Recognition of a NIPSNAP domain by a helical minibinder

The starting design is a minibinder of 91 residues that lays two helices, and the loop between them, across the helices and strands of a NIPSNAP domain-containing protein from Actinomycetota. All structures and binding outcomes here are computed predictions, not measurements.

The target sequence, possibly a single domain of the protein: MAKTTEIWICEGVEGTTRRQQMTRLGEWKKQFLAEAGASAVNIWEGGYGEYAGAWIYAVDFDSAEAFGKSQDKFYANSKSFDDAMEVWQKTPMLKFRGGGLLHHTDI

The starting binder: SEEVVESFETVLKAYQRQYEKAKKRNLMALKFFEMKVELLLSQMKDYLEYVKRANIPEDARKRMIKKLKESIKKLEKVLKKVEKEIEEKES

Folding the sequences together gives this model.
Amino acid sequence: MAKTTEIWICEGVEGTTRRQQMTRLGEWKKQFLAEAGASAVNIWEGGYGEYAGAWIYAVDFDSAEAFGKSQDKFYANSKSFDDAMEVWQKTPMLKFRGGGLLHHTDI
Amino acid sequence: SEEVVESFETVLKAYQRQYEKAKKRNLMALKFFEMKVELLLSQMKDYLEYVKRANIPEDARKRMIKKLKESIKKLEKVLKKVEKEIEEKES
Repeated sequence: MAKTTEIWICEGVEGTTRRQQMTRLGEWKKQFLAEAGASAVNIWEGGYGEYAGAWIYAVDFDSAEAFGKSQDKFYANSKSFDDAMEVWQKTPMLKFRGGGLLHHTDI
Repeated sequence: SEEVVESFETVLKAYQRQYEKAKKRNLMALKFFEMKVELLLSQMKDYLEYVKRANIPEDARKRMIKKLKESIKKLEKVLKKVEKEIEEKES
């Protein structure tokens, strides 16, 4: 089965530091790997060009089905998901710029 | 490719069942779900336009367009439901 990757393109919230943003991204990475069934999480800081200064966050799943099951876990009555959403609301460090789904090819 | 369309269909089915879970959680979960639905819908529409112009066999093109249009229609129904529920919870 082809792997599926969800990407998120984020910007730092005005007034926050890069360290604060990195800490938040690391917390999200741990949650995806530990609780949401991701097979990998990779994070880039954009260099120069269209994505300069942005954070690119990629969450890998073994299949589209695995992605769907992971999303099911996010919407289940889970304390860790609720805690994460509360932290995000109270102390926003990143804002969403764009995103999408990628499908791995054999190339 | 048709594998991309099949992946969209698989994800659509997951989103259709997830609406009820998001609705039961809280308003923030429902708003997060709405954002995810809008992103997927945008991707499906973009891919539909790509398929219309792509250099692919005509029979494959027709199958892909049909499946994409059906998936878009179903996802638009989900979006309408989620928008209505958010409006009701905020009123």

The binder's first helix runs from target strand residues L101 and H103 along the helical stretch from A64 to Y75. In the loop, binder R25 forms a salt bridge with target D82. The second helix returns past target M85 and over a strand surface bearing E6, W8 and F96. Each trial edits the best design so far, called the baseline.

The first trial makes A29->Y in the second helix, where alanine only grazes target Y75. The mutant is predicted to be affinity-enhancing and becomes the baseline. The tyrosine lies against target F74, Y75 and M85 and hydrogen bonds to D82 and the backbone of F81 and D82, while binder R25 shifts its contacts. The ring probably fills a partly hydrophobic space that a methyl group leaves empty.

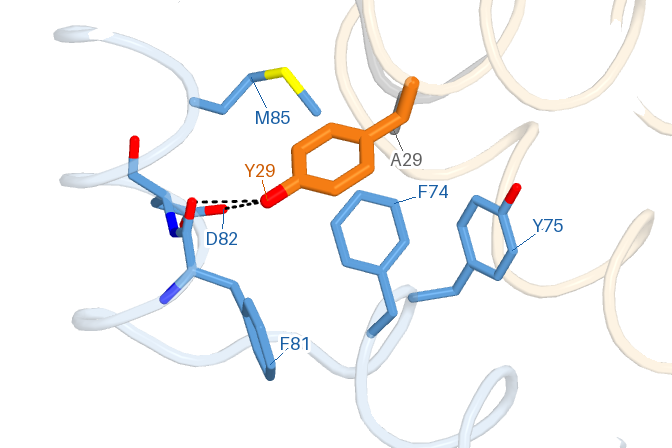
A29->Y, with the old side chain in gray, the new one in orange, and target F74, Y75, F81, D82 and M85 in blue. These views use one predicted model apiece and draw its polar contacts as dashes; a bond that most other predictions lack is treated as absent in the text.

The second trial combines R17->Q and F32->M. The arginine, in the first helix, forms a salt bridge with target D72; the phenylalanine, in the second, touches target W8, F74 and F96. The variant is expected to associate less readily than the baseline and is set aside. Glutamine makes no lasting contact, and methionine touches target F74 and M85 but leaves W8 and F96. Either the lost charge pair or the lost aromatic packing could be responsible.

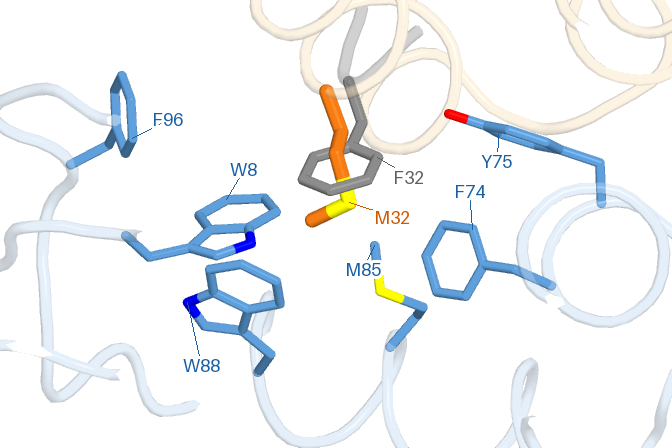
F32->M among target W8, F74, M85 and F96.

The third trial makes A14->L and L40->Y, one in each helix, at residues that merely brush target G68 and L101, respectively. Binding is computed to be weaker, and neither edit is kept. Both larger side chains now rest on those partners, but contacts shift elsewhere: among other changes, binder T10 loses target A64 and binder V11 loses target F67. The added bulk may disturb the seating of the helices.

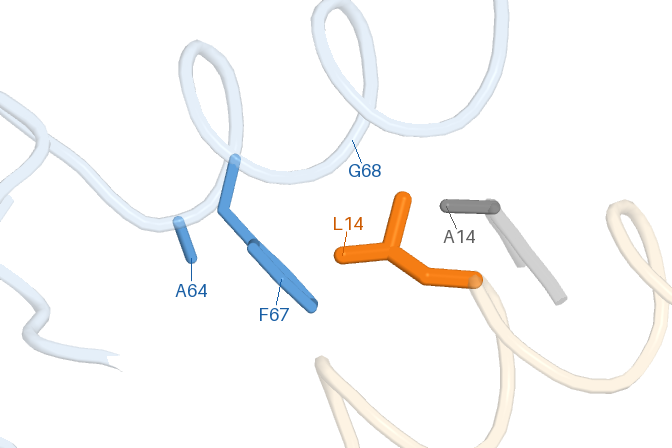
A14->L near target A64, F67 and G68.

The fourth trial makes S7->W in the first helix, where serine scarcely reaches target A64 and H103. The prediction classes this edit as affinity-enhancing, and it joins A29->Y in the baseline. Tryptophan hydrogen bonds to target T4 and spreads over L101, L102 and H103. An indole seems suited to these strands because it offers both a broad nonpolar face and a hydrogen bond donor.

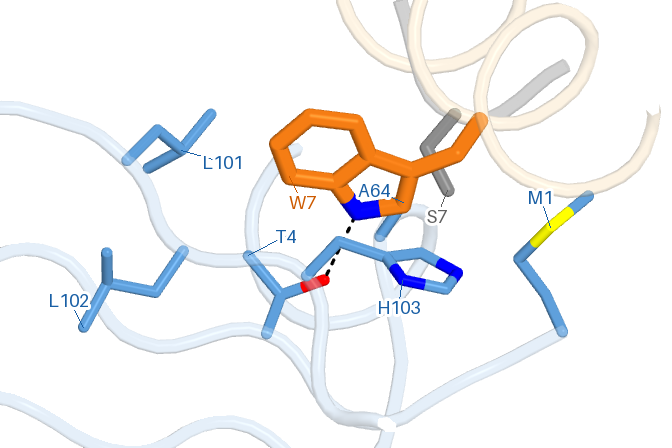
S7->W beside target T4, L101, L102 and H103.

The fifth trial pairs R17->Y, at the salt bridge to target D72, with Y29->F, at the ring that hydrogen bonds to target F81 and D82. The modelled variant associates less readily than the baseline, which stands. Binder Y17 touches target D72 without pairing charges, while binder F29 trades its hydrogen bonds for packing against the same residues. Either loss of polar bonding might account for the result.

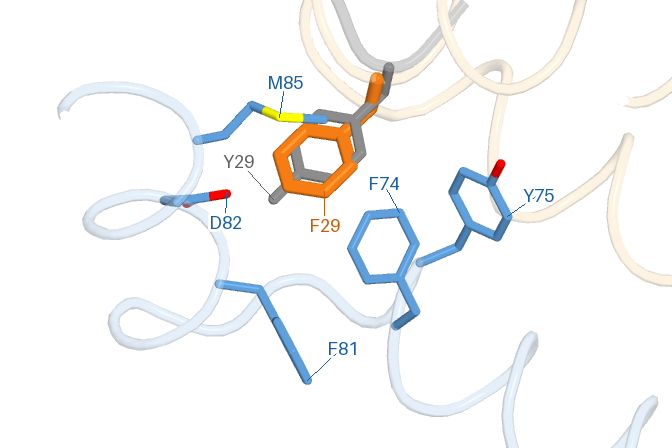
Y29->F among target F74, Y75, F81, D82 and M85.

The sixth trial repeats R17->Y opposite target D72, now with F33->I, which replaces a second-helix ring resting on target Y75. Computed binding is far weaker, and the pair is dropped. The binder cannot be placed reliably on the target, so there are no new contacts to interpret. Since R17->Y also appears in the milder fifth trial, suspicion falls on the branched isoleucine, though its effect is not isolated.

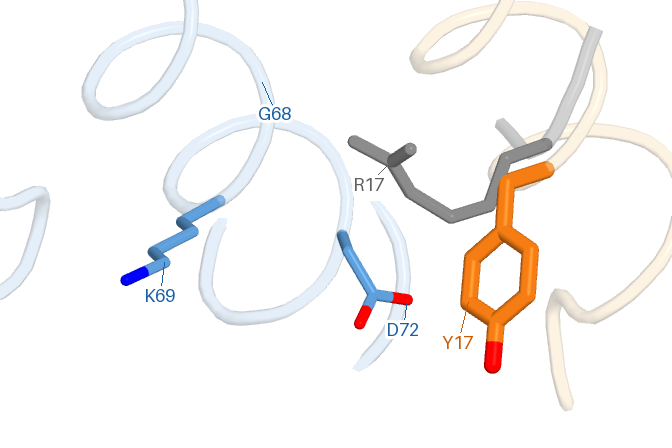
R17->Y with target G68, K69 and D72.

The seventh trial makes F33->L and M35->Y in the second helix, where the old residues touch target Y75 and F96, respectively. The mutant is predicted to be affinity-reducing and is not kept. Leucine still meets target Y75, while tyrosine leaves F96 for W8 and G98, hydrogen bonding to the glycine's backbone. That bond may not repay the loss of a ring at one position or of a flexible hydrophobic chain at the other.

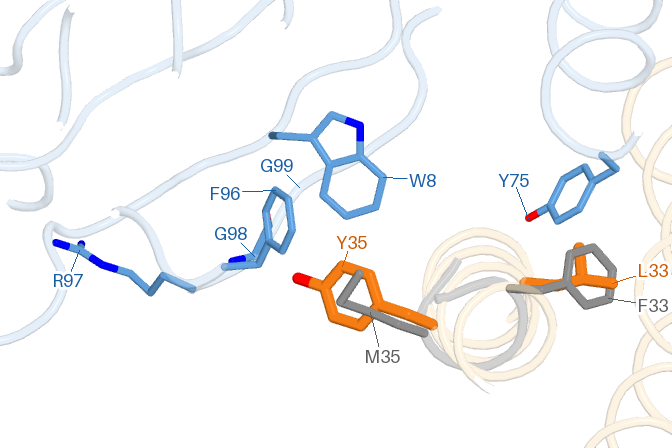
M35->Y and F33->L with target W8, Y75, F96 and G98.

The eighth trial makes M28->I early in the second helix, where methionine lies against target M85 and Q89. The variant is expected to associate about as readily as the baseline, so methionine stays. Isoleucine retains both partners and adds target W88, suggesting that either hydrophobic shape serves here.

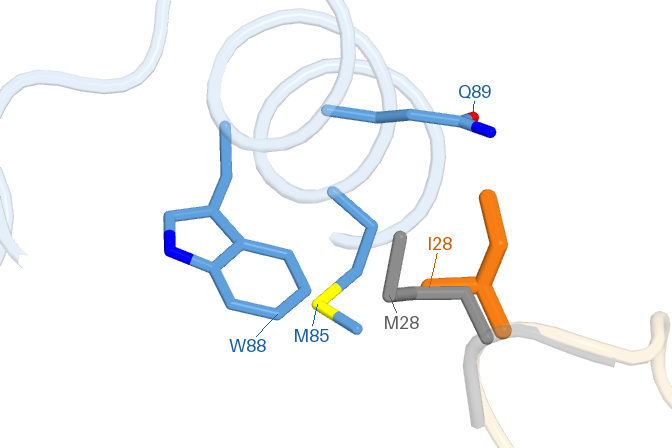
M28->I beside target M85, W88 and Q89.

The ninth trial makes V4->Y near the start of the first helix, where valine touches target H103. The computed result is weaker binding, and valine remains. Tyrosine touches the same histidine and finds no further partner; the contacts do not explain the decline.

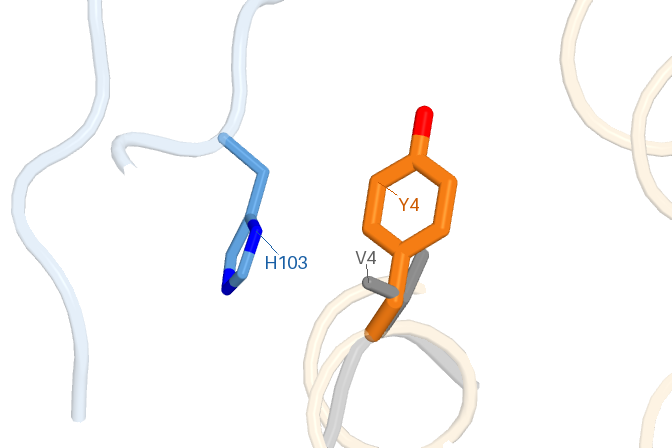
V4->Y next to target H103.

The tenth trial combines V4->H, against target H103, with R17->K, at the salt bridge to target D72. The pair is classed as affinity-reducing in the prediction and is discarded. Both new residues preserve those interactions, but binder Q18 loses its hydrogen bond to the backbone of target G68. Lysine may keep the charge with less suitable geometry, or position 4 may again accommodate a ring poorly.

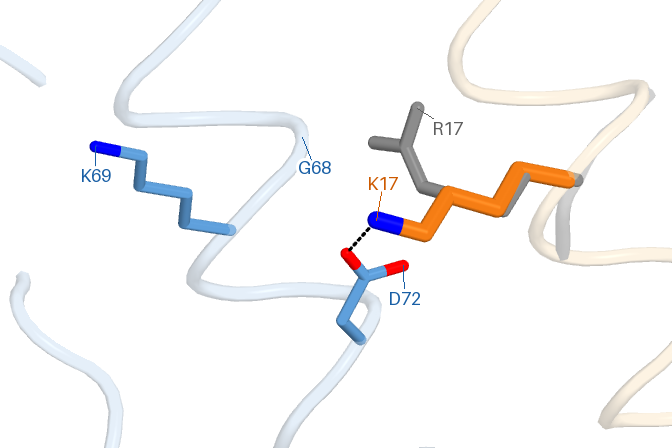
R17->K near target G68, K69 and D72.

The eleventh trial makes T10->V in the first helix, where threonine rests on target A64 and E65. As modelled, the variant associates about as readily as the baseline, which is retained. Valine has a similar shape and keeps the same partners, so the hydroxyl appears to contribute little.

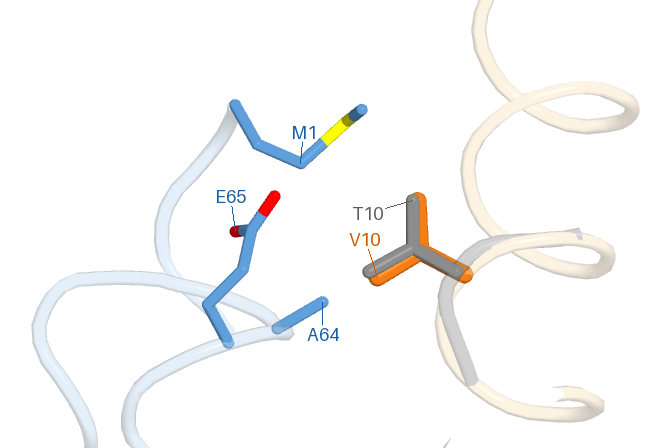
T10->V beside target M1, A64 and E65.

The twelfth trial makes Y15->L, replacing a first-helix ring that meets target F67. Weaker binding is computed, and tyrosine stays. Leucine has no persistent contact with the target, and binder R17 and K21 lose their packing against target D72. The shorter side chain probably cannot span the distance to target F67.

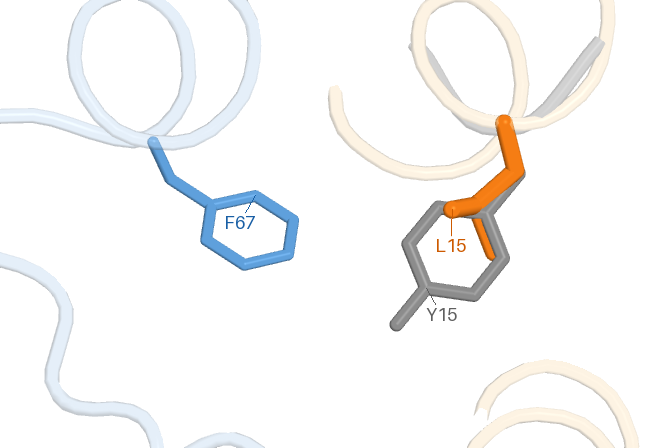
Y15->L opposite target F67.

The thirteenth trial combines Q18->S with Y29->F. The glutamine, in the first helix, touches target Q71 and Y75 and hydrogen bonds to the backbone of G68; the tyrosine bonds to target F81 and D82. The mutant is predicted to be affinity-enhancing, and both edits enter the baseline. Serine hydrogen bonds to target Q71 and D72, and phenylalanine nestles among F74, Y75, F81, D82 and M85. Binder R17 takes over the bond to target G68, while binder Y15 and M28 gain target Q71 and E86, respectively. The small serine may let the helices settle more snugly. Neither edit is tested alone, but the tyrosine hydroxyl looks dispensable, which points toward R17->Y as the liability in the fifth trial.

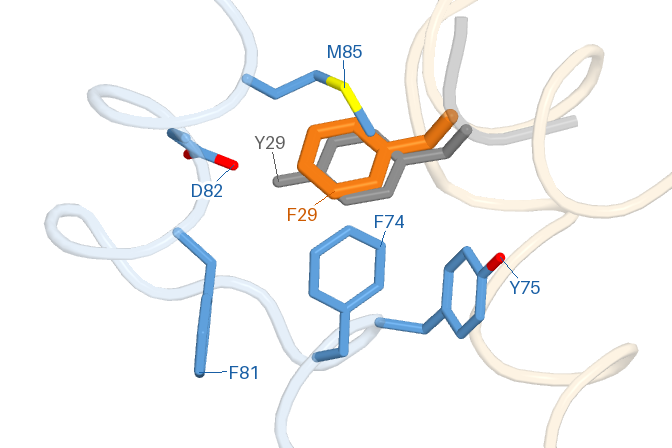
Y29->F with target F74, Y75, F81, D82 and M85 around it.

The fourteenth trial makes F29->M and K36->H. The phenylalanine occupies the site just described, and the lysine, further along the second helix, forms a salt bridge with target E6, lies against W8 and hydrogen bonds to Q71. The variant is expected to associate far less readily than the baseline and is rejected. Methionine loses target F81 and D82. Histidine keeps target W8 but offers E6 only a hydrogen bond and loses Q71, and binder S18 loses its hydrogen bonds too. Poorer filling and a disrupted polar network may both contribute.

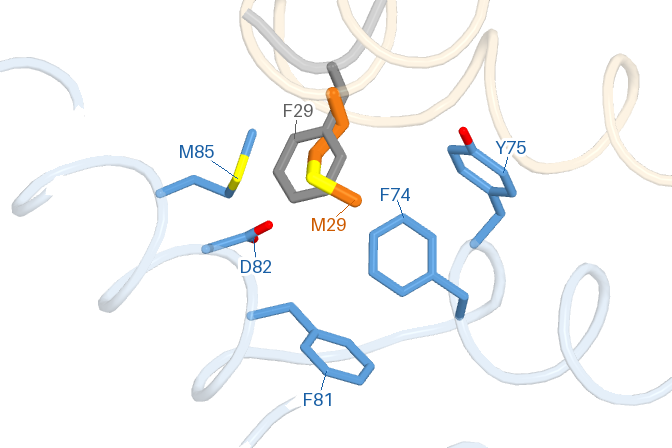
F29->M among target F74, Y75, F81, D82 and M85.

The fifteenth trial makes K21->G late in the first helix, where lysine leans on target D72 and Y75. Computed binding is essentially unaltered, and lysine is retained. Glycine hardly reaches target Y75, but binder S18 now touches that ring and binder R25 gains a bond to the backbone of target F74. Such adjustments may offset the losses, which include the bond from binder R17 to target G68.

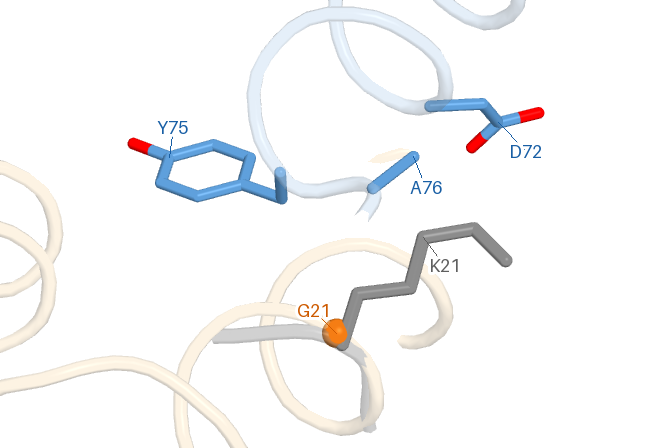
K21->G near target D72, Y75 and A76.

The sixteenth trial makes W7->V, where the indole bonds to target T4 and covers L101, L102 and H103. The predicted effect is affinity-reducing, so tryptophan stays. Valine reaches only target A64. New contacts further along the first helix apparently cannot replace the hold on the strands, in keeping with the earlier comparison of serine and tryptophan.

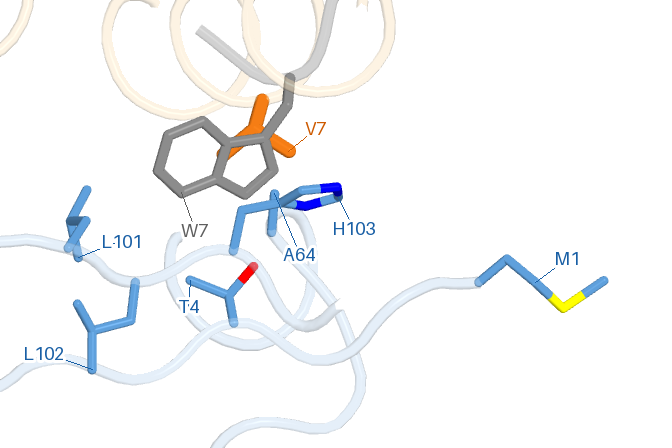
W7->V with target T4, A64, L101, L102 and H103.

The best design overall comes from the thirteenth trial. It carries S7->W, Q18->S and A29->F, the last by way of tyrosine. It is predicted to bind far better than the starting design, and its interface is modelled with confidence.

Its sequence: SEEVVEWFETVLKAYQRSYEKAKKRNLMFLKFFEMKVELLLSQMKDYLEYVKRANIPEDARKRMIKKLKESIKKLEKVLKKVEKEIEEKES

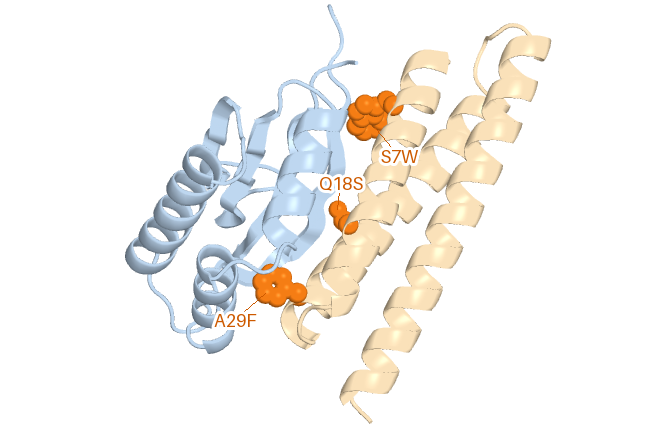
The whole final complex, with the target in pale blue, the binder in pale orange and the side chains that differ from the start as orange spheres.

Against this target, the predictions favor aromatic side chains at two separate sites: tryptophan at binder position 7, over target T4 and L101 to H103, and phenylalanine or tyrosine at position 29, among target F74, Y75 and M85. They also favor keeping binder Y15 against target F67 and, on the evidence of paired edits only, binder F32, F33 and M35 against the target's aromatic residues. The favored polar arrangement, likewise inferred from pairs, sets binder R17 against target D72, binder K36 against target E6, and binder S18, accompanied by F29, against target Q71 and D72.

Binder positions 10, 21 and 28 tolerate the replacements tried, without predicted gain. The predictions disfavor a ring at position 4, enlarging positions 14 and 40 together, and variants that give up the salt bridges at 17 or 36 or exchange interface rings for aliphatic side chains.